The starting design is a 93-residue minibinder that lies along an exposed strand of its target, a VCBS repeat-containing protein from Blastocatellia, shown here as what may be a single domain.

Target sequence: MTAADYDGDGKSDIAIYRPSNGQWWLNRSTGGVIVYQFGASTDKAVQGDYTGDGKSDVAFWRPSTGEWYILRSEDSSYYSAPFGTATDIPAPGDYDGDGKFDTTVFRPSSATWFIQRTTAGTLIQQFGATGDRPIPNAFVP

Starting binder sequence: QRLLRERRRVARVLKEMGFSRVEREKDGSLSLYFRKGDEEFIATILNNRQLVLKIVRKVKGKPVDEMFFFLDPDYFEEQVENIKDFIRENVLQ

Computed backbone of the complex, before any changes:
């Protein structure tokens, strides 16, 4: 489930993520269909508002490199930064309340959360039991 | 140099799939065209540091749909196949 407000009109847009090829299909309420090939078949969708502009950003996390790729909704440019390892589960959200999604991973082997807060640095917190799975705000298949 | 080789490869794939009329834009981007009835598809290989292919579908001269392929060097061959699949399914049909 990838529905979110990608064009900033205050309504969720119908959206499909196709994991087999990394394609995002957005049926915008105001501008027709836009398709992004952003990511590859092994990547994980992690959409959310990372830039704080009130619009959801198309985003993926690459387990093999630990890199997060964020496509800026306002100009179709992207940036990347590493955070996490191949066995982690991404669980992005706004954990420090600054209005921007924080890149976040849960490590099942130690039930440890690693939260990259935008203003206060990385929070490391054990919560849960070995083998648990996070319940993120965004659907992560 | 790799970016230039990859852009050339994308242009070659587009030509093999039936795009023609290669034009260089003012910003250095390379555009190729495919026309079918009232539809026109404009494929633009952007002149930036990211390897991006943009395809715009126009109907009776008006843009109606957009596609962006952000191509990753580590997945280049897979993603070239994704371009071909997209063109077969959405341009050539």
């Amino acid at each position: 489930m990838t529905a979110a407000d990608y064009d900033g009109d205050g309504k969720s847009d119908i959206a499909i993520y196709r994991p087999s090829n990394g394609q995002w299909w957005l049926n915008r309420s105001t501008g027709g269909v836009i398709v992004y090939q952003f990511g590859a078949s092994t990547d994980k969708a992690v959409q959310g508002d990372y830039t704080g502009d009130g619009k959801s950003d198309v985003a993926f996390w690459r387990p093999s490199t630990g890199e997060w790729y964020i496509l800026r909704s306002e100009d179709s440019s992207y940036y990347s930064a590493p955070f996490g390892t191949a066995t982690d589960i991404p669980a992005p959200g706004d954990y420090d309340g600054d209005g921007k999604f924080d890149t976040t991973v849960f490590r099942p082997s130690s039930a440890t959360w690693f939260i990259q807060r935008t203003t206060a640095g990385t929070l490391i917190q054990q919560f849960g039991a070995t083998g648990d799975r996070p319940i993120p705000n965004a659907f992560v298949p | 140099q790799r970016l230039l080789r990859e852009r050339r490869r994308v242009a070659r794939v587009l030509k093999e799939m039936g795009f023609s009329r290669v034009e260089r834009e003012k910003d250095g981007s390379l555009s190729l065209y495919f026309r079918k009835g009232d539809e026109e598809f404009i494929a633009t290989i952007l002149n930036n540091r990211q390897l991006v292919l943009k395809i715009v579908r126009k109907v009776k001269g008006k843009p109606v749909d957009e596609m962006f392929f952000f191509l990753d060097p580590d997945y280049f061959e897979e993603q070239v196949e994704n371009i071909k699949d997209f063109i077969r399914e959405n341009v050539l049909q």

The binder's fifth strand pairs, backbone to backbone, with target Val33, Val35 and Gln37. From that strand, Phe68 rests on target Ile34 and Tyr36, and Phe70 on Tyr36, Phe38, Leu71 and Tyr78. The binder's second helix runs alongside, reaching from target Ser41 to Trp25.

All structures and binding changes described here are computational predictions, not experimental observations. Each variant is built from and compared with the reference, the best design so far.

## Variant 1: position 90

Methionine takes the place of binder Asn90, a second-helix residue that only grazes target Trp25. Predicted binding is essentially unchanged, and the starting design remains the reference. Met90 does settle against the indole ring, as a flexible nonpolar side chain can, but this peripheral contact seems to add little.

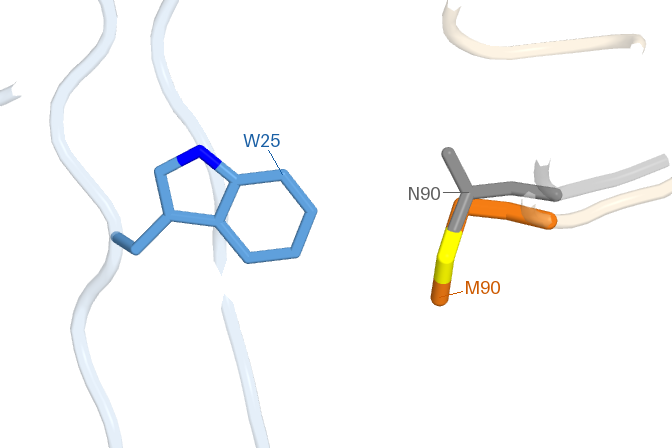
Methionine in place of binder Asn90 beside target Trp25, with the old side chain gray, the new one orange and the target blue. Only one of the repeated predictions is pictured each time, with dashes for its possible hydrogen bonds; the text follows the consensus of the predictions, so the two can differ.

## Variant 2: positions 50, 65 and 75

The binder receives tyrosine in place of Gln50, valine in place of Asp65 and glutamine in place of Tyr75. Gln50, in a loop, lies against target Tyr78 and hydrogen-bonds to its backbone. Asp65, on the fifth strand, bonds to the backbone of target Val33, while Tyr75, in another loop, covers target Ala40 and Arg62.

The predicted effect is strongly negative, and the variant is dropped. No reliable bound arrangement emerges, and the loss cannot be assigned to any one substitution.

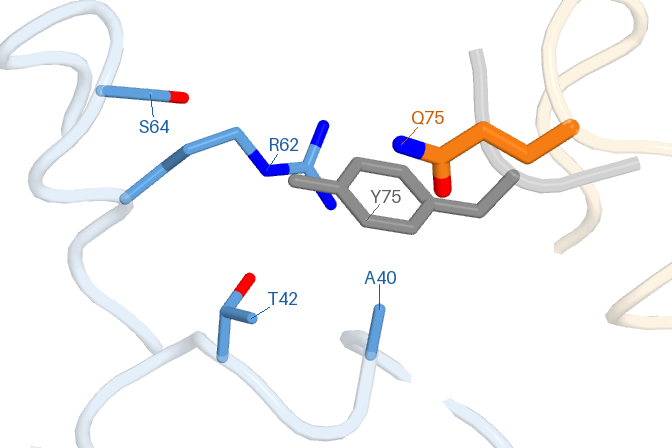
Glutamine in place of Tyr75, overlaid on the earlier pose near target Ala40, Thr42, Arg62 and Ser64.

## Variant 3: positions 69, 75 and 82

This variant has arginine in place of binder Phe69, methionine in place of Tyr75 and alanine in place of Asn82. Phe69 leans on target Gln37 from the fifth strand, and Tyr75 on Ala40 and Arg62. From the helix, Asn82 both touches and hydrogen-bonds to Gln37, and also bonds to the backbone of target Asn21.

The combination is predicted to diminish binding greatly and is discarded. Its placement on the target is uncertain. Disturbing Gln37 from both sides is a possible cause, though the substitutions are not separated here.

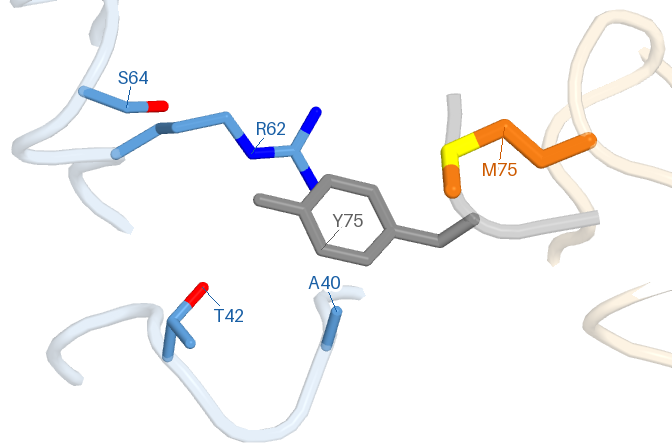
Methionine in place of Tyr75, overlaid on the earlier pose near target Ala40, Thr42, Arg62 and Ser64.

## Variant 4: position 79

Histidine stands in place of binder Gln79, which hydrogen-bonds from the helix to the backbone of target Gly39. The variant comes out ahead in the prediction and becomes the reference. His79 keeps that bond and also lies against target Gln37. The gain probably arises because imidazole combines hydrogen-bonding ability with a flat surface for packing.

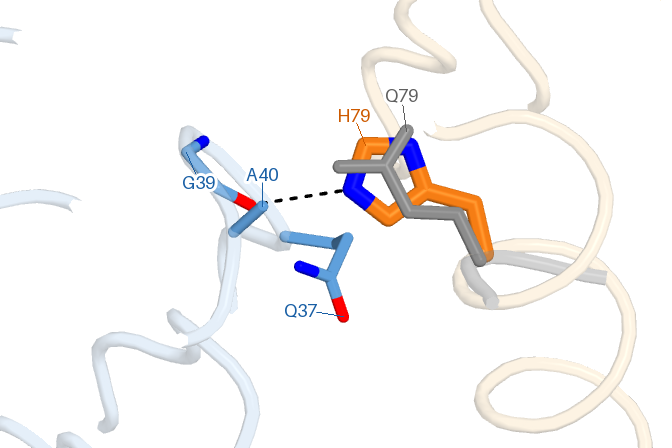
Histidine in place of Gln79, with target Gln37, Gly39 and Ala40.

## Variant 5: position 86

Tryptophan is put in place of binder Phe86, a helix residue resting on target Trp25. Predicted binding falls sharply, so phenylalanine stays. Despite its size, Trp86 only brushes target Gln23 and Trp25, and binder His79 no longer packs against Gln37. The larger ring apparently fits this space poorly and may shift the helix.

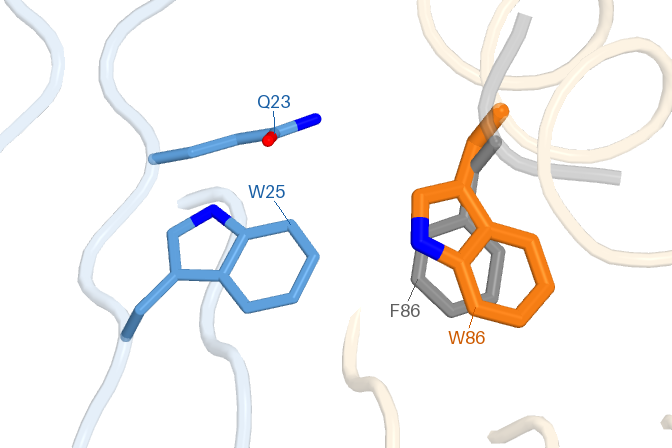
Tryptophan in place of Phe86, with target Gln23 and Trp25.

## Variant 6: position 67

Alanine goes in place of binder Met67, which lies against target Val35 from the fifth strand. The substitution is predicted to boost binding and is carried forward in a new reference.

Ala67 itself scarcely reaches Val35, but binder Phe86 now packs there, and binder Glu66 regains the salt bridge to target Arg28 seen in the starting design. Trimming the methionine plausibly makes room for a neighbor that fits better.

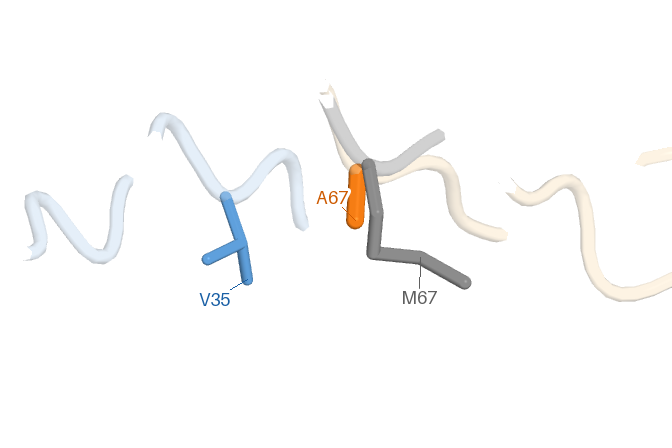
Alanine in place of Met67, with target Val35.

## Variant 7: position 69

Here glutamine is in place of binder Phe69, whose ring lies on target Gln37. The variant falls far behind in the prediction and is not kept. No dependable model of the complex results. Glutamine could in principle hydrogen-bond to Gln37, but the broad, rigid face of a ring seems to matter more.

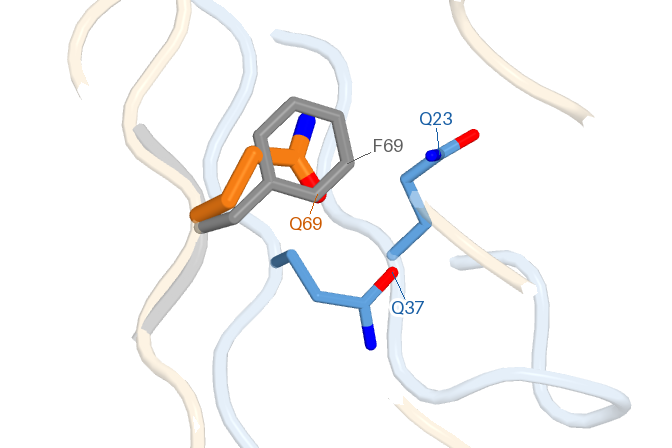
Glutamine in place of Phe69, with target Gln23 and Gln37.

## Variant 8: position 66

Leucine is tried in place of binder Glu66. This strand residue forms a salt bridge with target Arg28, touches Ile34 and pairs through its backbone with Val33 and Val35. The prediction is neutral, and the reference keeps glutamate.

Of these contacts, Leu66 retains only the pairing with Val35. Binder Asp65 loses its bond to Val33 and Phe86 its packing on Trp25, while His79 gains a hydrogen bond to Gln37. The salt bridge appears dispensable, perhaps because water competes for exposed charges.

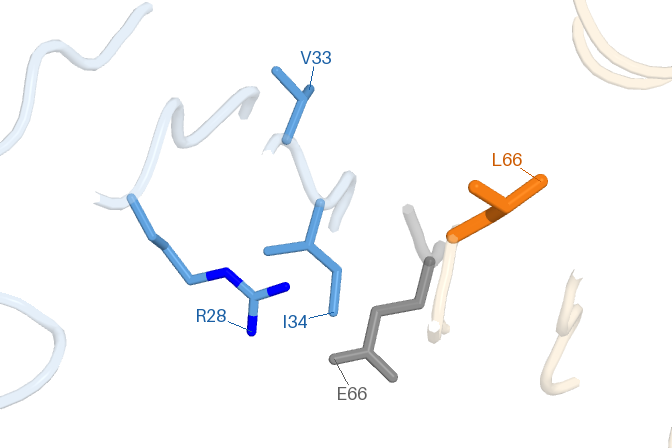
Leucine in place of Glu66, with target Arg28, Val33 and Ile34.

## Variant 9: positions 67, 72 and 78

The binder carries leucine in place of Ala67, asparagine in place of Asp72 and serine in place of Glu78. Ala67 just reaches target Val35, and Asp72, in a loop, forms a salt bridge with target Arg62. Glu78, on the helix, touches target Ala40 and hydrogen-bonds to the backbone and side chain of Ser41.

The predicted effect is heavily negative, leaving the reference as it is. The binder finds no well-defined position. Renewed crowding at 67, the lost charge at 72 and the shorter reach at 78 could each contribute.

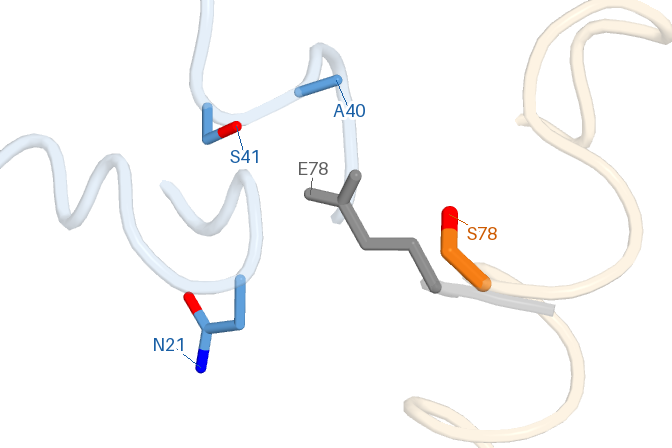
Serine in place of Glu78, with target Asn21, Ala40 and Ser41.

## Variant 10: position 82

Leucine is in place of binder Asn82, which packs against target Gln37 and hydrogen-bonds to it and to the Asn21 backbone. This is predicted to diminish binding severely, and asparagine is retained.

Leu82 touches Asn21, but its side chain cannot make hydrogen bonds. Binder Glu78 also loses its hold on target Ala40 and Ser41, while Phe68 picks up a contact with target Ser76. The asparagine's amide likely helps to position the helix, a job that similar size alone cannot do.

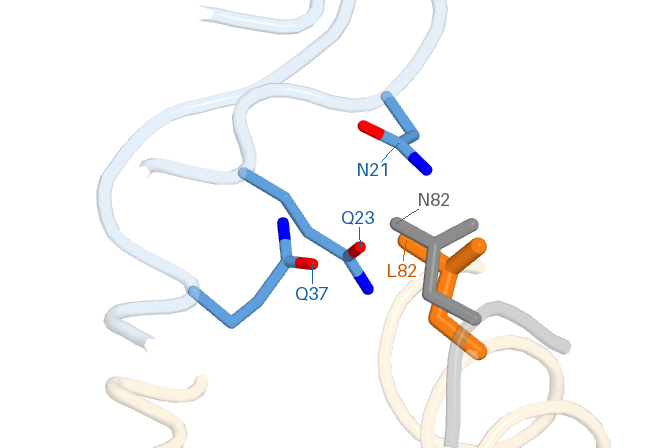
Leucine in place of Asn82, with target Asn21, Gln23 and Gln37.

## Variant 11: position 69

The substitution is leucine in place of binder Phe69, the ring against target Gln37. In the prediction the variant comes out far behind, and it is set aside.

Leu69 still touches Gln37, but binder His79 stops packing on that residue, Asn82 loses its hydrogen bond to it, and Glu78 leaves Ala40. New packing of Asn82 on target Asn21 and Asn90 on Trp25 does not compensate. Together with the glutamine result, this suggests that the aromatic shape supports the neighboring helix contacts in a way that hydrophobicity alone does not.

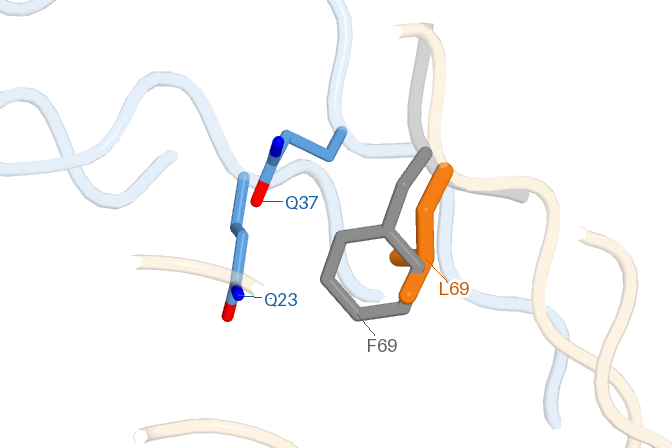
Leucine in place of Phe69, with target Gln23 and Gln37.

## Variant 12: position 64

Isoleucine is introduced in place of binder Val64, a fifth-strand residue that skims target Gly31, Gly32 and Val33. There is no appreciable predicted effect, and valine stays. Ile64 is similarly distant, only just reaching target Arg28, Gly32 and Val33, so its extra carbon seems to find nothing to fill.

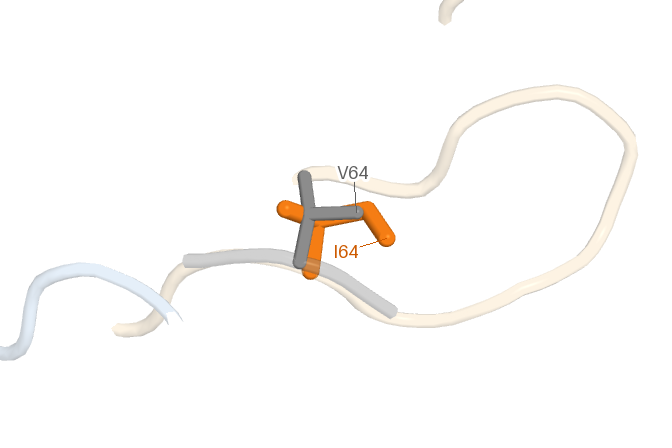
Isoleucine in place of Val64, with no target residue near enough to be drawn.

## Variant 13: positions 50, 65 and 70

This binder has valine in place of Gln50, tryptophan in place of Asp65 and glutamate in place of Phe70. Gln50 rests on target Tyr78, and Asp65 touches Val33 and bonds to its backbone. Phe70 pairs with the Gln37 backbone and sets its ring among target Phe38, Leu71 and Tyr78.

Predicted binding drops steeply, and none of the substitutions is kept. The bound geometry cannot be trusted. A charge in the nonpolar site of Phe70 is the obvious suspect, but it is not tested alone.

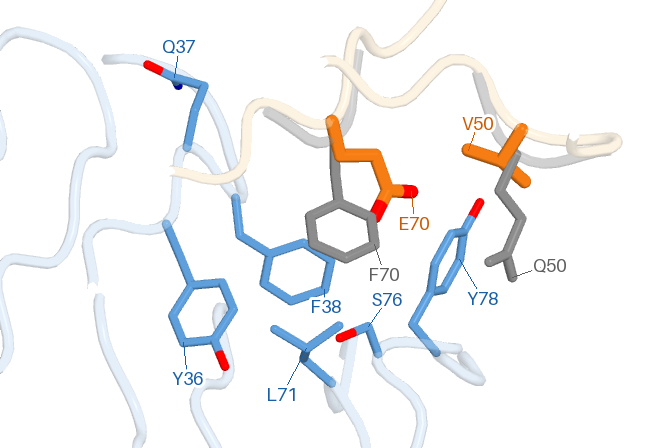
Glutamate in place of Phe70 and valine in place of Gln50, with target residues including Tyr36, Phe38, Leu71 and Tyr78.

## Variant 14: position 75

Aspartate is in place of binder Tyr75, which in this reference covers target Ala40 and Arg62 and hydrogen-bonds to Thr42. The predicted effect is negative and large, so the reference is unchanged.

Asp75 still touches Ala40 and forms a salt bridge with Arg62, but it also lies close to target Asp43. Repulsion between the carboxylates, along with the cost of stripping water from a charge beside Ala40, may outweigh the new ion pair.

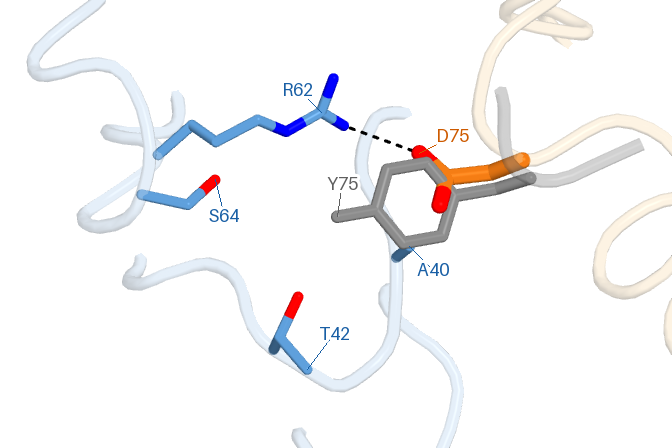
Aspartate in place of Tyr75, with target Ala40, Thr42, Arg62 and Ser64.

## Variant 15: positions 69, 78 and 90

The binder takes leucine in place of Phe69, arginine in place of Glu78 and aspartate in place of Asn90. The original residues respectively lean on target Gln37, engage Ala40 and Ser41, and graze Trp25.

The variant trails far behind in the prediction and is dropped, with no convincing docked structure. Leu69 alone already causes a large predicted loss, so little can be learned about the other two substitutions.

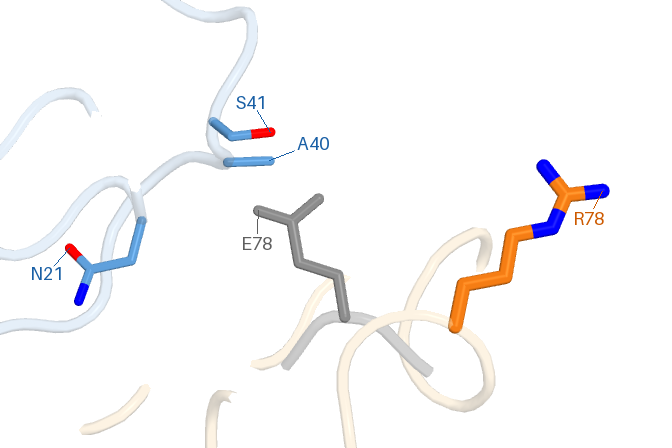
Arginine in place of Glu78, overlaid on the earlier pose near target Asn21, Ala40 and Ser41.

## Variant 16: positions 50, 75 and 81

The substitutions are arginine in place of binder Gln50, valine in place of Tyr75 and arginine in place of Glu81. Gln50 rests on target Tyr78, Tyr75 contacts Ala40, Thr42 and Arg62, and Glu81, on the helix, has no lasting contact with the target. The predicted effect is positive, and all three pass into the new reference.

Arg50 lies along Tyr78 and hydrogen-bonds to both its backbone and its side chain. Val75 keeps only the contact with Ala40, Arg81 stays clear of the target, and binder Glu78 gains packing against Ser41. A long polar side chain suits a tyrosine partner, and valine covers Ala40 without bringing a charge near Asp43, but the credit belongs to the combination.

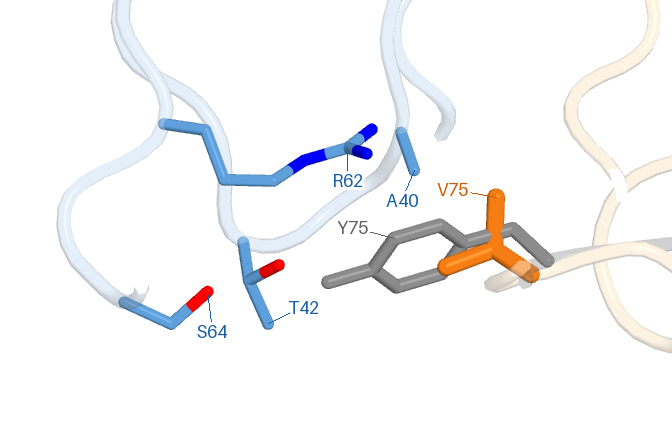
Valine in place of Tyr75, with target Ala40, Thr42, Arg62 and Ser64.

## Variant 17: position 72

Tryptophan is put in place of binder Asp72, the salt-bridge partner of target Arg62. The variant finishes level in the prediction and is not adopted.

Trp72 reaches an aromatic cluster of target Phe38, Phe60, Tyr69 and Tyr78. Binder Asp74 takes over the bridge to Arg62, and His79 touches Ala40. However, Phe70 loses its packing on target Tyr36, and His79 and Asn82 lose their bonds to the Gly39 and Asn21 backbones. Gains and losses appear to cancel.

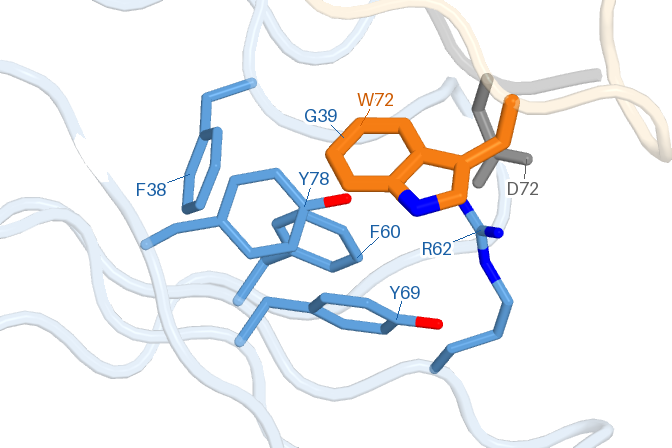
Tryptophan in place of Asp72, with target residues including Phe38, Phe60, Arg62, Tyr69 and Tyr78.

## Variant 18: position 68

Leucine stands in place of binder Phe68, which rests on target Ile34 and Tyr36 and pairs through its backbone with Val35 and Gln37. Predicted binding holds about steady, and the reference keeps phenylalanine.

Leu68 preserves the pairing and the Tyr36 contact, though the Ile34 contact and the bridge from binder Glu66 to Arg28 disappear. Unlike its neighbor at 69, this position seems satisfied by a nonpolar side chain without a ring.

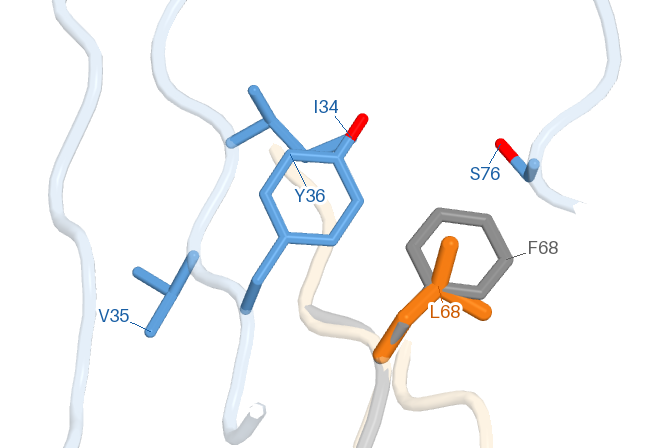
Leucine in place of Phe68, with target Ile34, Val35, Tyr36 and Ser76.

## Variant 19: positions 66, 69 and 86

The binder has glutamine in place of Glu66, tyrosine in place of Phe69 and alanine in place of Phe86. Glu66 bridges to target Arg28, touches Ile34 and pairs with Val33 and Val35. Phe69 lies on Gln37, and Phe86 on Trp25 and Val35. Together the substitutions are predicted to diminish binding, and they are not kept.

Gln66 holds on to Ile34 and Val35 but not Arg28 or Val33. Tyr69 still meets Gln37, although binder Asn82 no longer packs there, and Ala86 makes no lasting target contact. The missing ring at 86 is a plausible cause, though no variant isolates it.

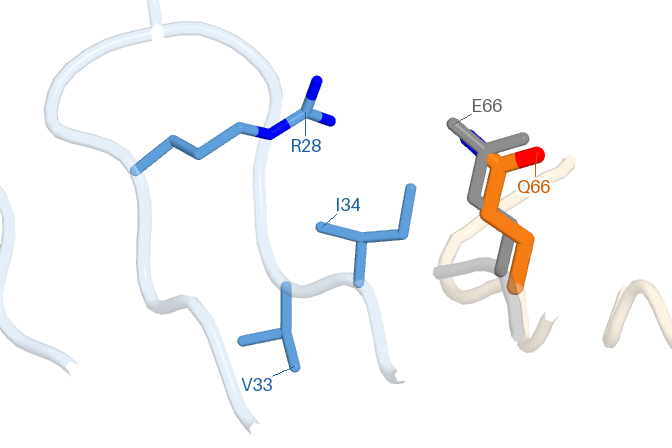
Glutamine in place of Glu66, with target Arg28, Val33 and Ile34.

## The final design and the target's preferences

The best design overall is variant 16, which differs from the start by Arg50, Ala67, Val75, His79 and Arg81. It comes out far ahead of the starting design in the prediction, and its interface is modelled with confidence.

Final binder sequence: QRLLRERRRVARVLKEMGFSRVEREKDGSLSLYFRKGDEEFIATILNNRRLVLKIVRKVKGKPVDEAFFFLDPDVFEEHVRNIKDFIRENVLQ

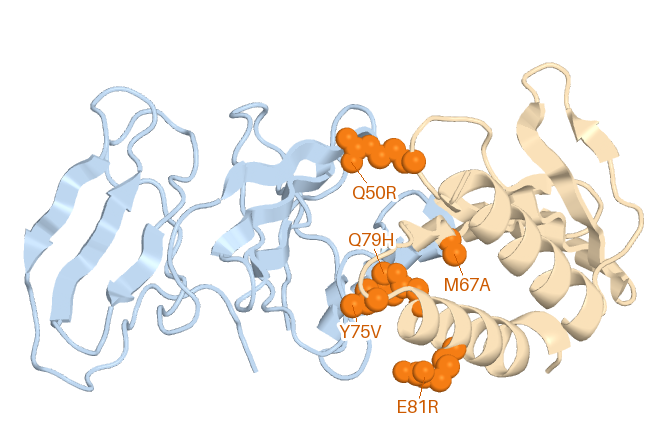
The whole final complex, with the target pale blue, the binder pale orange and the side chains that differ from the start as orange spheres.

The predictions favor a binder strand paired with target Val33 to Gln37, with Gln37 closely surrounded. That calls for an aromatic ring at binder position 69, histidine at 79 and a hydrogen-bonding asparagine at 82. Phenylalanine at 86 suits target Trp25 and Val35, especially beside a small residue at 67. Phe70 in the nonpolar patch and Glu78 at target Ser41 also look worth preserving, although they are changed only in combinations. Arginine at 50, against target Tyr78, and valine at 75, over Ala40, are favored as part of a set with Arg81.

There is more latitude at binder positions 64, 66, 68, 72 and 90, where the single substitutions tried leave predicted binding about the same. The predictions argue against glutamine or leucine at 69, leucine at 82, the bulk of tryptophan at 86, and a negative charge at 75 near target Asp43. Throughout, they favor preserving the fit around Gln37 over adding a contact that disturbs it.